# Mutations at a nanobody interface with an Oxalobacter Xcc1710-like protein

The target was an Xcc1710-like domain-containing protein from Oxalobacter.

Target sequence: MNIEPENTGASQTVTAVTDETITINGTGYTHSLIVMPDMLPVLWPIHSFDELTLPDLIELEQYKPDIIVLGTGRKTRFLRQEETFLLLEKGILIECMNNRAACGAYNLIVAEDRHALLALIMEEMEEIKQ

Starting nanobody sequence: EVQLVESGGGTVQPGGSLRLSCEVSGTGFIMSSMGWDRQAPGKQRELVATIFIRGKTKYADSVKGRFAISRDKDKNTVYLEMNNLKPEDTAVYYCDVKTRRKDTGTDSHSWGQGTQVTVSS

Co-folded model of the target and the binder:
Amino acid sequence: MNIEPENTGASQTVTAVTDETITINGTGYTHSLIVMPDMLPVLWPIHSFDELTLPDLIELEQYKPDIIVLGTGRKTRFLRQEETFLLLEKGILIECMNNRAACGAYNLIVAEDRHALLALIMEEMEEIKQ
Amino acid sequence: EVQLVESGGGTVQPGGSLRLSCEVSGTGFIMSSMGWDRQAPGKQRELVATIFIRGKTKYADSVKGRFAISRDKDKNTVYLEMNNLKPEDTAVYYCDVKTRRKDTGTDSHSWGQGTQVTVSS
């Protein structure tokens, strides 16, 4: 008998995406997060693409994904070629794209029964006043 | 339009120190980072240091341990403390702010006019 009120047997997939909100299985999030099909989303303390470091990305290997889909925010951004080669040398496969594309790619990969990790950056910004 | 007012450049002997500052203003814009680039004669502009709105910092390898970036949120001001200056640090230093226009969502960099730093004996 299963009495869990949520998430029983359901793969975690993206059900909506906006510039401000990512919705995973009907639950909305407004911060950067890590999404995998077999666990609830995890807070990711990354607040912009430009602040990413190579160690931040290597740390994601702890989850043993087949592929990492990196959502870079509103616009597609790419890692430096040197960084991509170093990650690949360590067996870490990362695909970079804007958040909307990343969510779509993640859902497709999960639908093919592959272990994908979606890493989404929700960029934080501050108003300039005078 | 984003406005940047830089100060603090000058001439100093090797081993000396300087403090650069940049005051940022601009209605209708939001920002994600503030920082400093530099350009030496005959060389490409290079990133020196960046500070993000949550306080994380990044530095070029050539200045790590000698330069420190900081900000004053109340004044929208970014500072660069430059210590143990070397002749190789001679360059025009530019305040560099990454911004987004609120009405269009267009991202861009805004740079100041630059301030000269000269390190010579």
């Amino acid at each position: 008998m299963n009495i869990e009120p949520e998430n029983t047997g359901a793969s975690q997939t993206v059900t909506a995406v906006t510039d401000e909100t990512i919705t995973i299985n009907g639950t909305g999030y407004t911060h950067s997060l890590i999404v995998m099909p077999d666990m609830l989303p995890v807070l990711w303390p990354i607040h912009s693409f430009d602040e990413l470091t190579l160690p931040d990305l290597i740390e994601l290997e702890q989850y043993k994904p087949d592929i990492i889909v990196l959502g870079t925010g509103r616009k597609t951004r790419f890692l430096r070629q040197e960084e991509t080669f170093l990650l690949l040398e360590k067996g870490i496969l990362i695909e970079c794209m804007n958040n909307r594309a990343a969510c779509g790619a993640y859902n497709l990969i999960v639908a093919e029964d592959r272990h994908a990790l979606l890493a989404l950056i929700m960029e934080e910004m501050e108003e300039i006043k005078q | 339009e984003v406005q940047l007012v830089e100060s603090g450049g000058g001439t100093v002997q090797p081993g000396g120190s300087l403090r650069l500052s940049c005051e940022v203003s601009g209605t209708g814009f939001i920002m994600s980072s503030m920082g400093w680039d530099r350009q030496a004669p005959g060389k490409q502009r290079e990133l020196v240091a960046t500070i993000f709105i949550r306080g994380k910092t990044k530095y070029a390898d050539s200045v790590k341990g000698r330069f420190a970036i900081s900000r004053d949120k109340d004044k929208n001001t970014v500072y660069l403390e430059m210590n143990n200056l070397k002749p190789e640090d001679t360059a025009v230093y530019y305040c560099d702010v990454k911004t987004r226009r609120k009405d269009t969502g267009t991202d861009s960099h805004s740079w100041g006019q630059g301030t000269q730093v000269t390190v010579s004996s």

All structures and changes in binding described here were predicted by computer, and none was measured experimentally.

## CDR1 and the neighbouring loops

The first mutant carried I30K in CDR1, where the isoleucine lay against M125, E126 and E127 of the target's C-terminal tail. It was predicted to bind more tightly and became the parent sequence. The lysine kept the same neighbours, while binder K102 settled against target E127 and binder D107 came near the like-charged target E123. A positive charge probably suited this acidic stretch, although K30 formed no salt bridge.

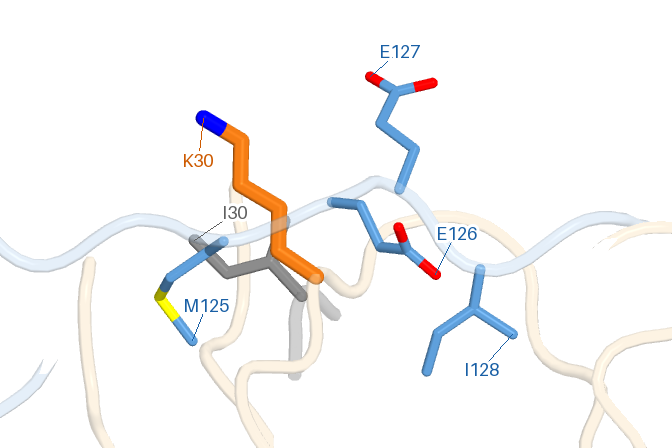
I30K beside target M125 to I128, with the old side chain in gray, the new one in orange and target residues in blue. Dashes in these pictures mark polar contacts in a single prediction; the text counts only contacts that most of the models share.

F52R/K102H replaced a CDR2 phenylalanine that rested on target D50 and E51, and a CDR3 lysine salt-bridged to target E127. This mutant was expected to be a much weaker binder. It could not be placed reliably on the target, so contacts offered no explanation, and neither mutation could be blamed separately.

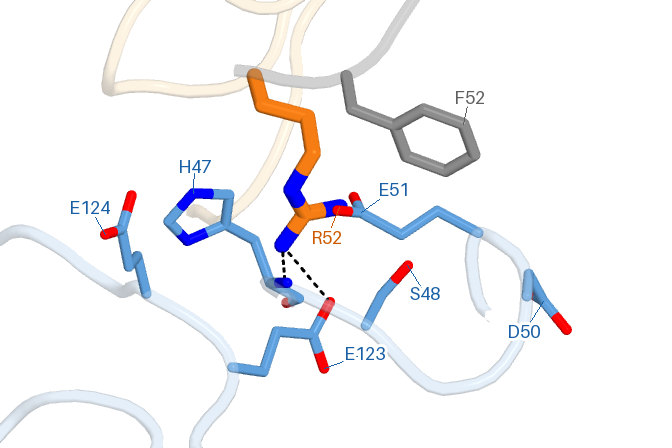
F52R with target H47, S48, D50, E51, E123 and E124.

R54K exchanged one basic residue for another in CDR2, where the arginine touched target H47 and formed a salt bridge with target E124. The mutation was predicted to be harmless but brought no gain, and was not kept. Lysine reproduced both interactions, suggesting that either long, positive side chain could serve. Elsewhere, binder T27 gained contact with target Q130.

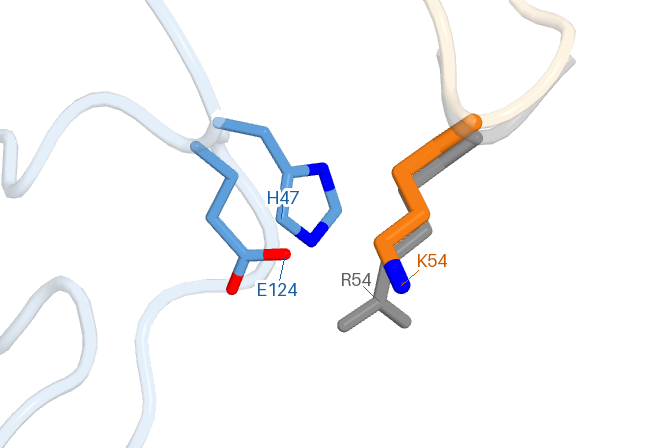
R54K with target H47 and E124.

In CDR1, M31I altered a residue that lay against target E126 and I128 and shared a backbone hydrogen bond with E126. Predicted binding was about the same, and the parent sequence was retained. Isoleucine preserved the I128 contact and the hydrogen bond, which needs no particular side chain, but no longer packed against E126. Binder F29 lost its backbone bond to target I128 as binder G26 gained one to target Q130, perhaps an even trade.

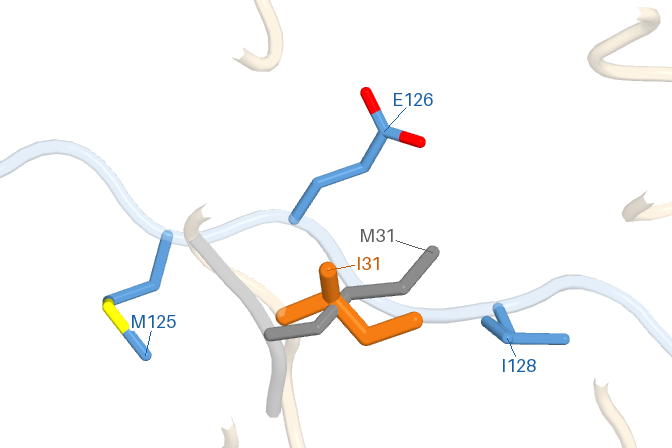
M31I with target M125, E126 and I128.

## CDR2 and the acidic surfaces facing it

I53H put a polar ring in place of an isoleucine that sat against target E124, M125 and E126. The result was a poorer predicted binder. Histidine made a hydrogen bond to E126 but lost M125, and the new polar interaction apparently did not make up for the missing hydrophobic contact.

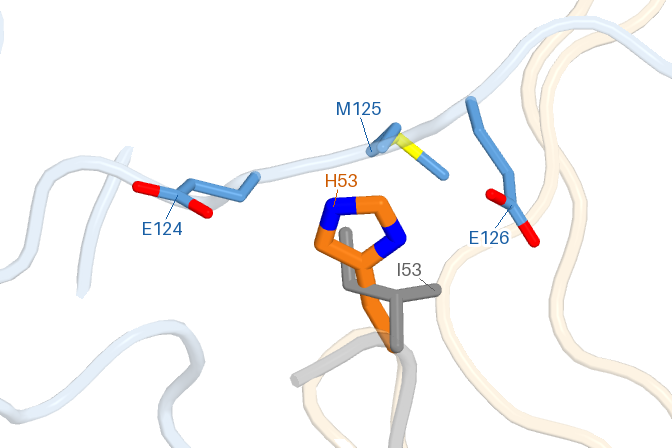
I53H with target E124, M125 and E126.

K58E reversed the charge of a lysine that hydrogen-bonded to the backbone of target D50 and L52 and leaned on target E51. The mutant was predicted to bind more weakly. Glutamate only grazed D50, probably because it cannot donate hydrogen bonds to backbone carbonyls and would be repelled by the nearby acids.

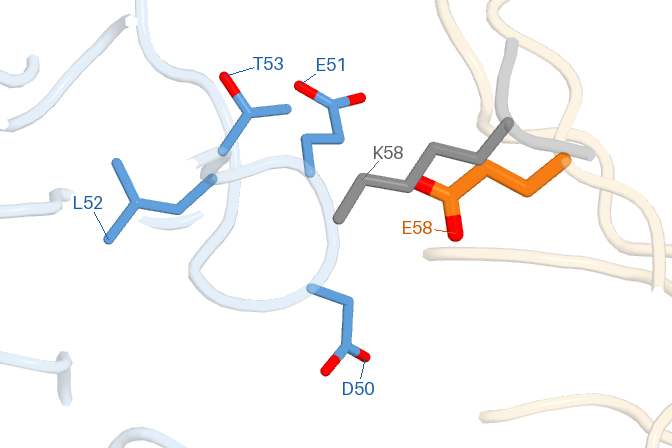
K58E with target D50, E51, L52 and T53.

F52Y/K58E combined that charge reversal with a hydroxyl on the ring facing target D50 and E51. Relative to the parent sequence, the pair was predicted to be very harmful. Tyrosine kept the ring's contacts, whereas binder E58 scarcely reached either acid. The hydroxyl may have added to the cost of K58E, but the contacts did not show how.

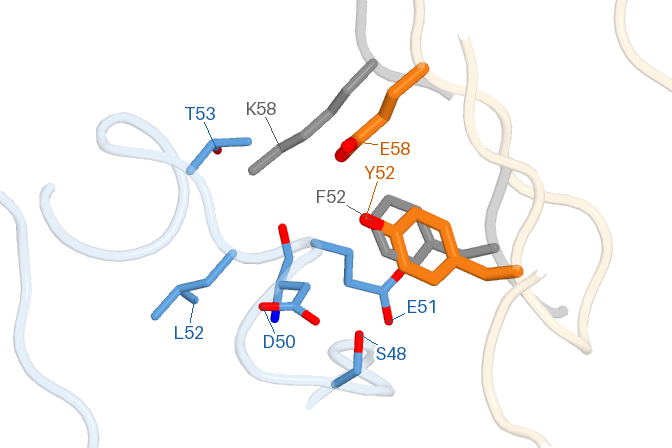
F52Y/K58E with target S48 and D50 to T53.

I53V shortened the side chain lying on target E124, M125 and E126 by one carbon. This mutant was expected to be a weaker binder. Like histidine, valine contacted the glutamates but not M125, suggesting that hydrophobic character was insufficient without the reach of isoleucine.

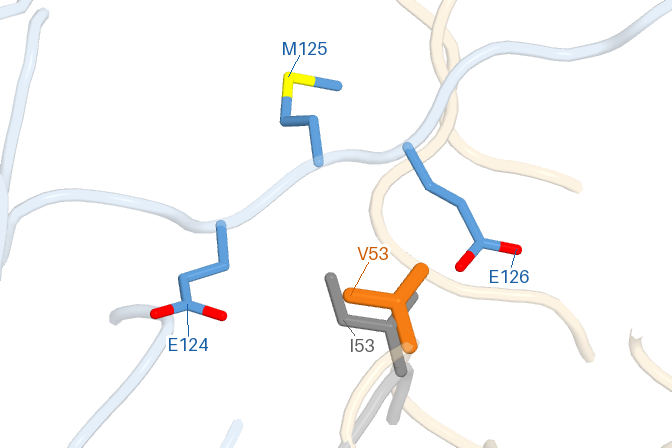
I53V with target E124, M125 and E126.

F52E/R54S removed both the ring on target D50 and E51 and the arginine that engaged target H47 and E124. It was a far poorer predicted binder. Serine still touched H47, but the E124 salt bridge was gone, and the new glutamate only brushed target S48 and E51. Binder K58 also lost its hold on target E51 and L52. Making CDR2 more negative probably disfavoured its approach to these acids, though the share of each mutation was unresolved.

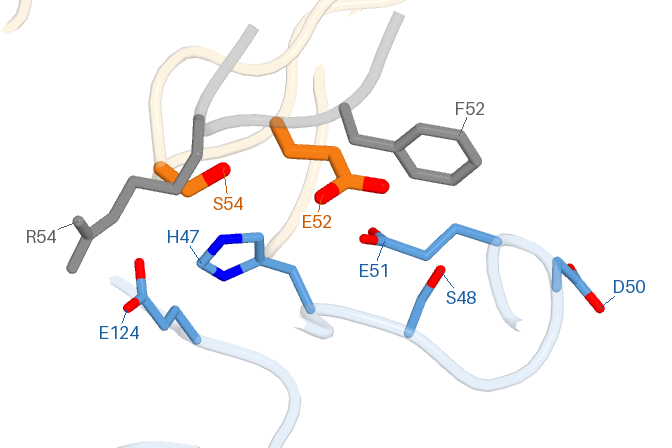
F52E/R54S with target H47, S48, D50, E51 and E124.

K56R changed a lysine that formed a salt bridge with target D56, lay against target E51 and hydrogen-bonded to that residue's backbone. The mutation was predicted to be helpful and joined I30K in the parent sequence. Arginine made the same interactions, so the contacts alone did not explain the gain. Its broad guanidinium group may have spanned the carboxylate and the backbone with better geometry.

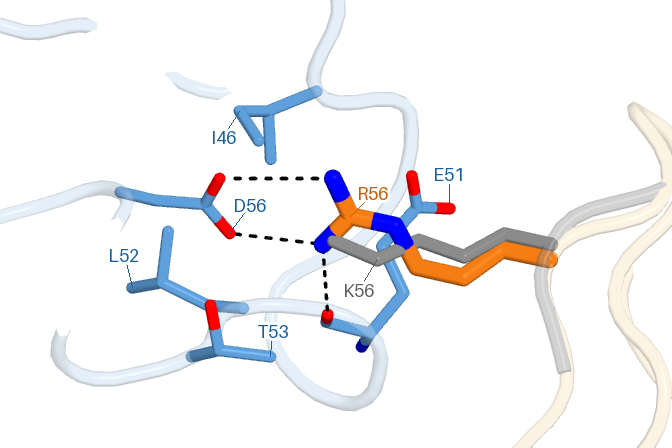
K56R with target I46, E51, L52, T53 and D56.

## The CDRs along the target's tail

I53R/D107T replaced the isoleucine on target E124 to E126, together with a CDR3 aspartate that was salt-bridged to target R74 and close to target E123. The mutant was predicted to bind much more weakly. Arginine kept M125 and added salt bridges to E124 and E126, but threonine found no stable partner, and binder R100 lost its bridge to E123. The CDR3 losses may have outweighed the new ion pairs, or arginine itself may have fitted poorly.

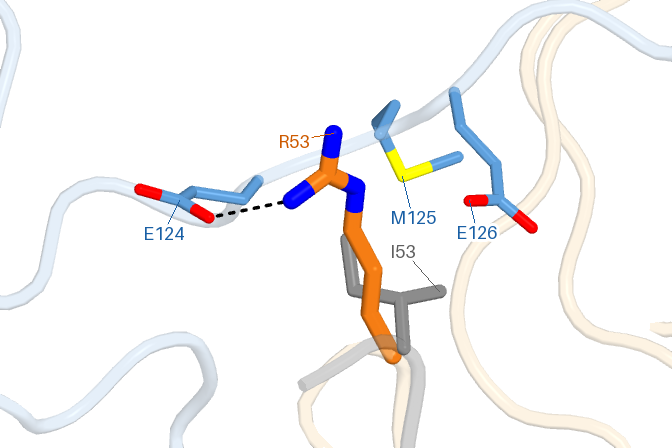
I53R with target E124, M125 and E126.

M31I/T99S revisited the CDR1 methionine, which in this parent touched target I128 and bonded to the backbone of target E126, and changed a CDR3 threonine in marginal contact with target M125 and I128. The combination was expected to be a stronger binder, and both mutations were carried forward. Binder I31 kept methionine's interactions and also packed against E126, while S99 just brushed M125. Binder F29 traded its backbone bond with I128 for packing, and binder S32 released target E123. The tail may have settled more comfortably, but credit could not be assigned: M31I had been neutral in an earlier parent, and T99S was never tested alone.

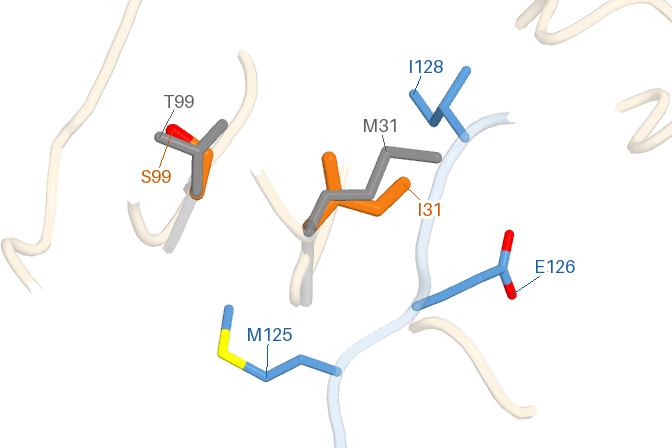
M31I/T99S with target M125, E126 and I128.

I53Y/K102R enlarged both the residue on target E124 to E126 and the lysine that lay along target E127 and paired with its charge. Together the mutations were predicted to be harmful. Tyrosine retained isoleucine's neighbours, and arginine kept the salt bridge without the packing. Binder K30 and I31 both lost packing against E126, and K30 also against E127, so the extra bulk at either site may have eased the tail away from CDR1.

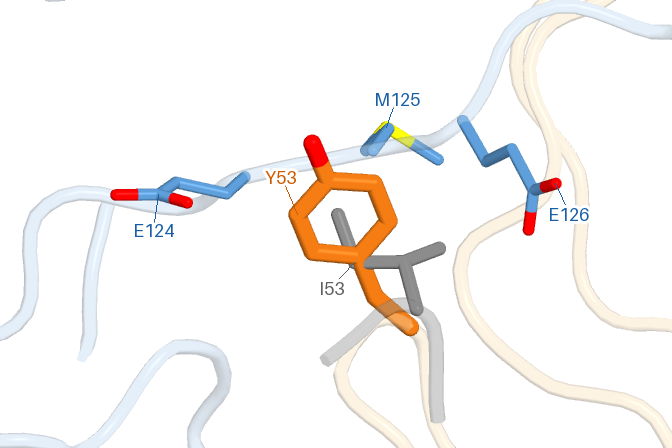
I53Y with target E124, M125 and E126.

K30H substituted a shorter, largely neutral ring for the lysine alongside target M125, E126 and E127. This gave a much poorer predicted binder. The nanobody was modelled in a different pose, with the histidine against target T53 and P55. Since both isoleucine and lysine had supported the original arrangement, lost charge was unlikely to be the whole cause, and the ring may have fitted the tail less well than an aliphatic chain.

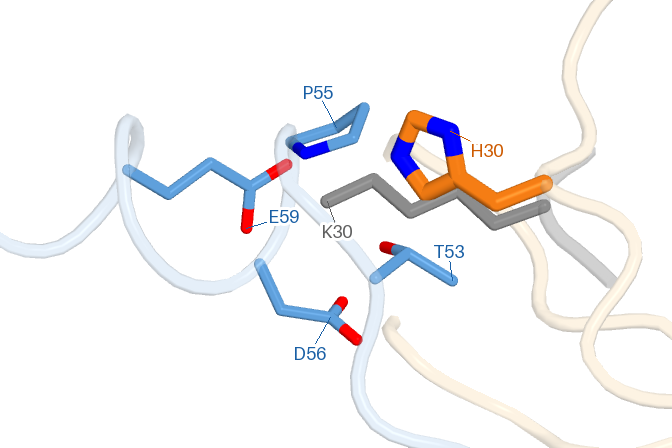
K30H with target T53, P55, D56 and E59, with the previous binder laid onto the new pose.

## The CDR2 contact with target D56

R56H replaced the arginine that linked target D56 with the backbone of target E51. The mutant was predicted to bind far more weakly. Histidine made only glancing contact with E51, losing both the salt bridge and the hydrogen bond, although binder R54 gained packing against target E124. Unlike lysine and arginine, histidine probably lacked the length and charge for this site.

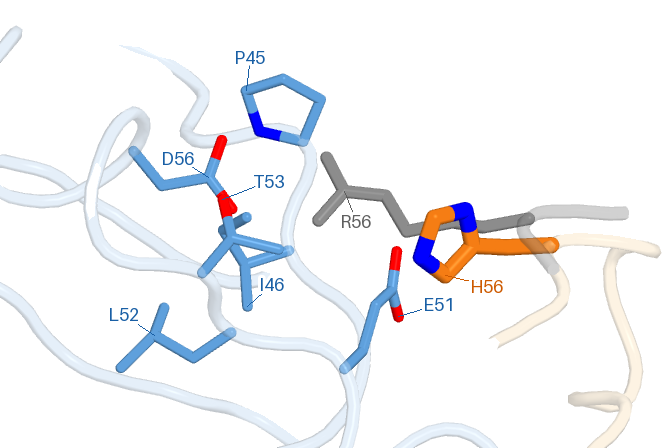
R56H with target P45, I46, E51, L52, T53 and D56.

## The interface as a whole

The best design carried I30K/M31I/K56R/T99S. Its interface was modelled with confidence, and it was predicted to bind much more tightly than the starting nanobody.

Final sequence: EVQLVESGGGTVQPGGSLRLSCEVSGTGFKISSMGWDRQAPGKQRELVATIFIRGRTKYADSVKGRFAISRDKDKNTVYLEMNNLKPEDTAVYYCDVKSRRKDTGTDSHSWGQGTQVTVSS

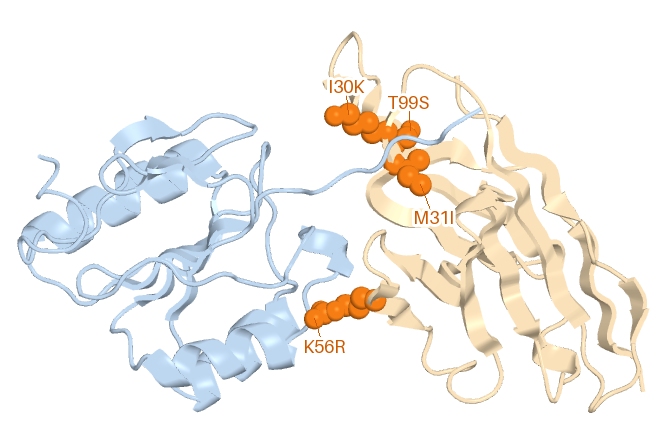
The final complex, with the target in pale blue, the binder in pale orange and side chains that differ from the start as orange spheres.

The predictions favoured a binder that met the target's acidic surfaces with long, positive side chains. Around target D50 to D56, that meant arginine at binder position 56 and lysine at 58, beside phenylalanine at 52. Along the tail, they favoured lysine at binder position 30, either lysine or arginine at 54, and isoleucine at 53 to reach target M125. Binder position 31 accepted methionine or isoleucine against target I128, with isoleucine favoured in combination with serine at 99. The best design also retained CDR3 salt bridges from K98, R100, K102 and D107 to target D50, E123, E127 and R74, respectively.

The predictions disfavoured histidine at binder positions 30, 53 and 56, valine at 53 and glutamate at 58. Replacing binder F52, K102 or D107, or enlarging I53, also fared poorly, although that evidence came only from double mutants.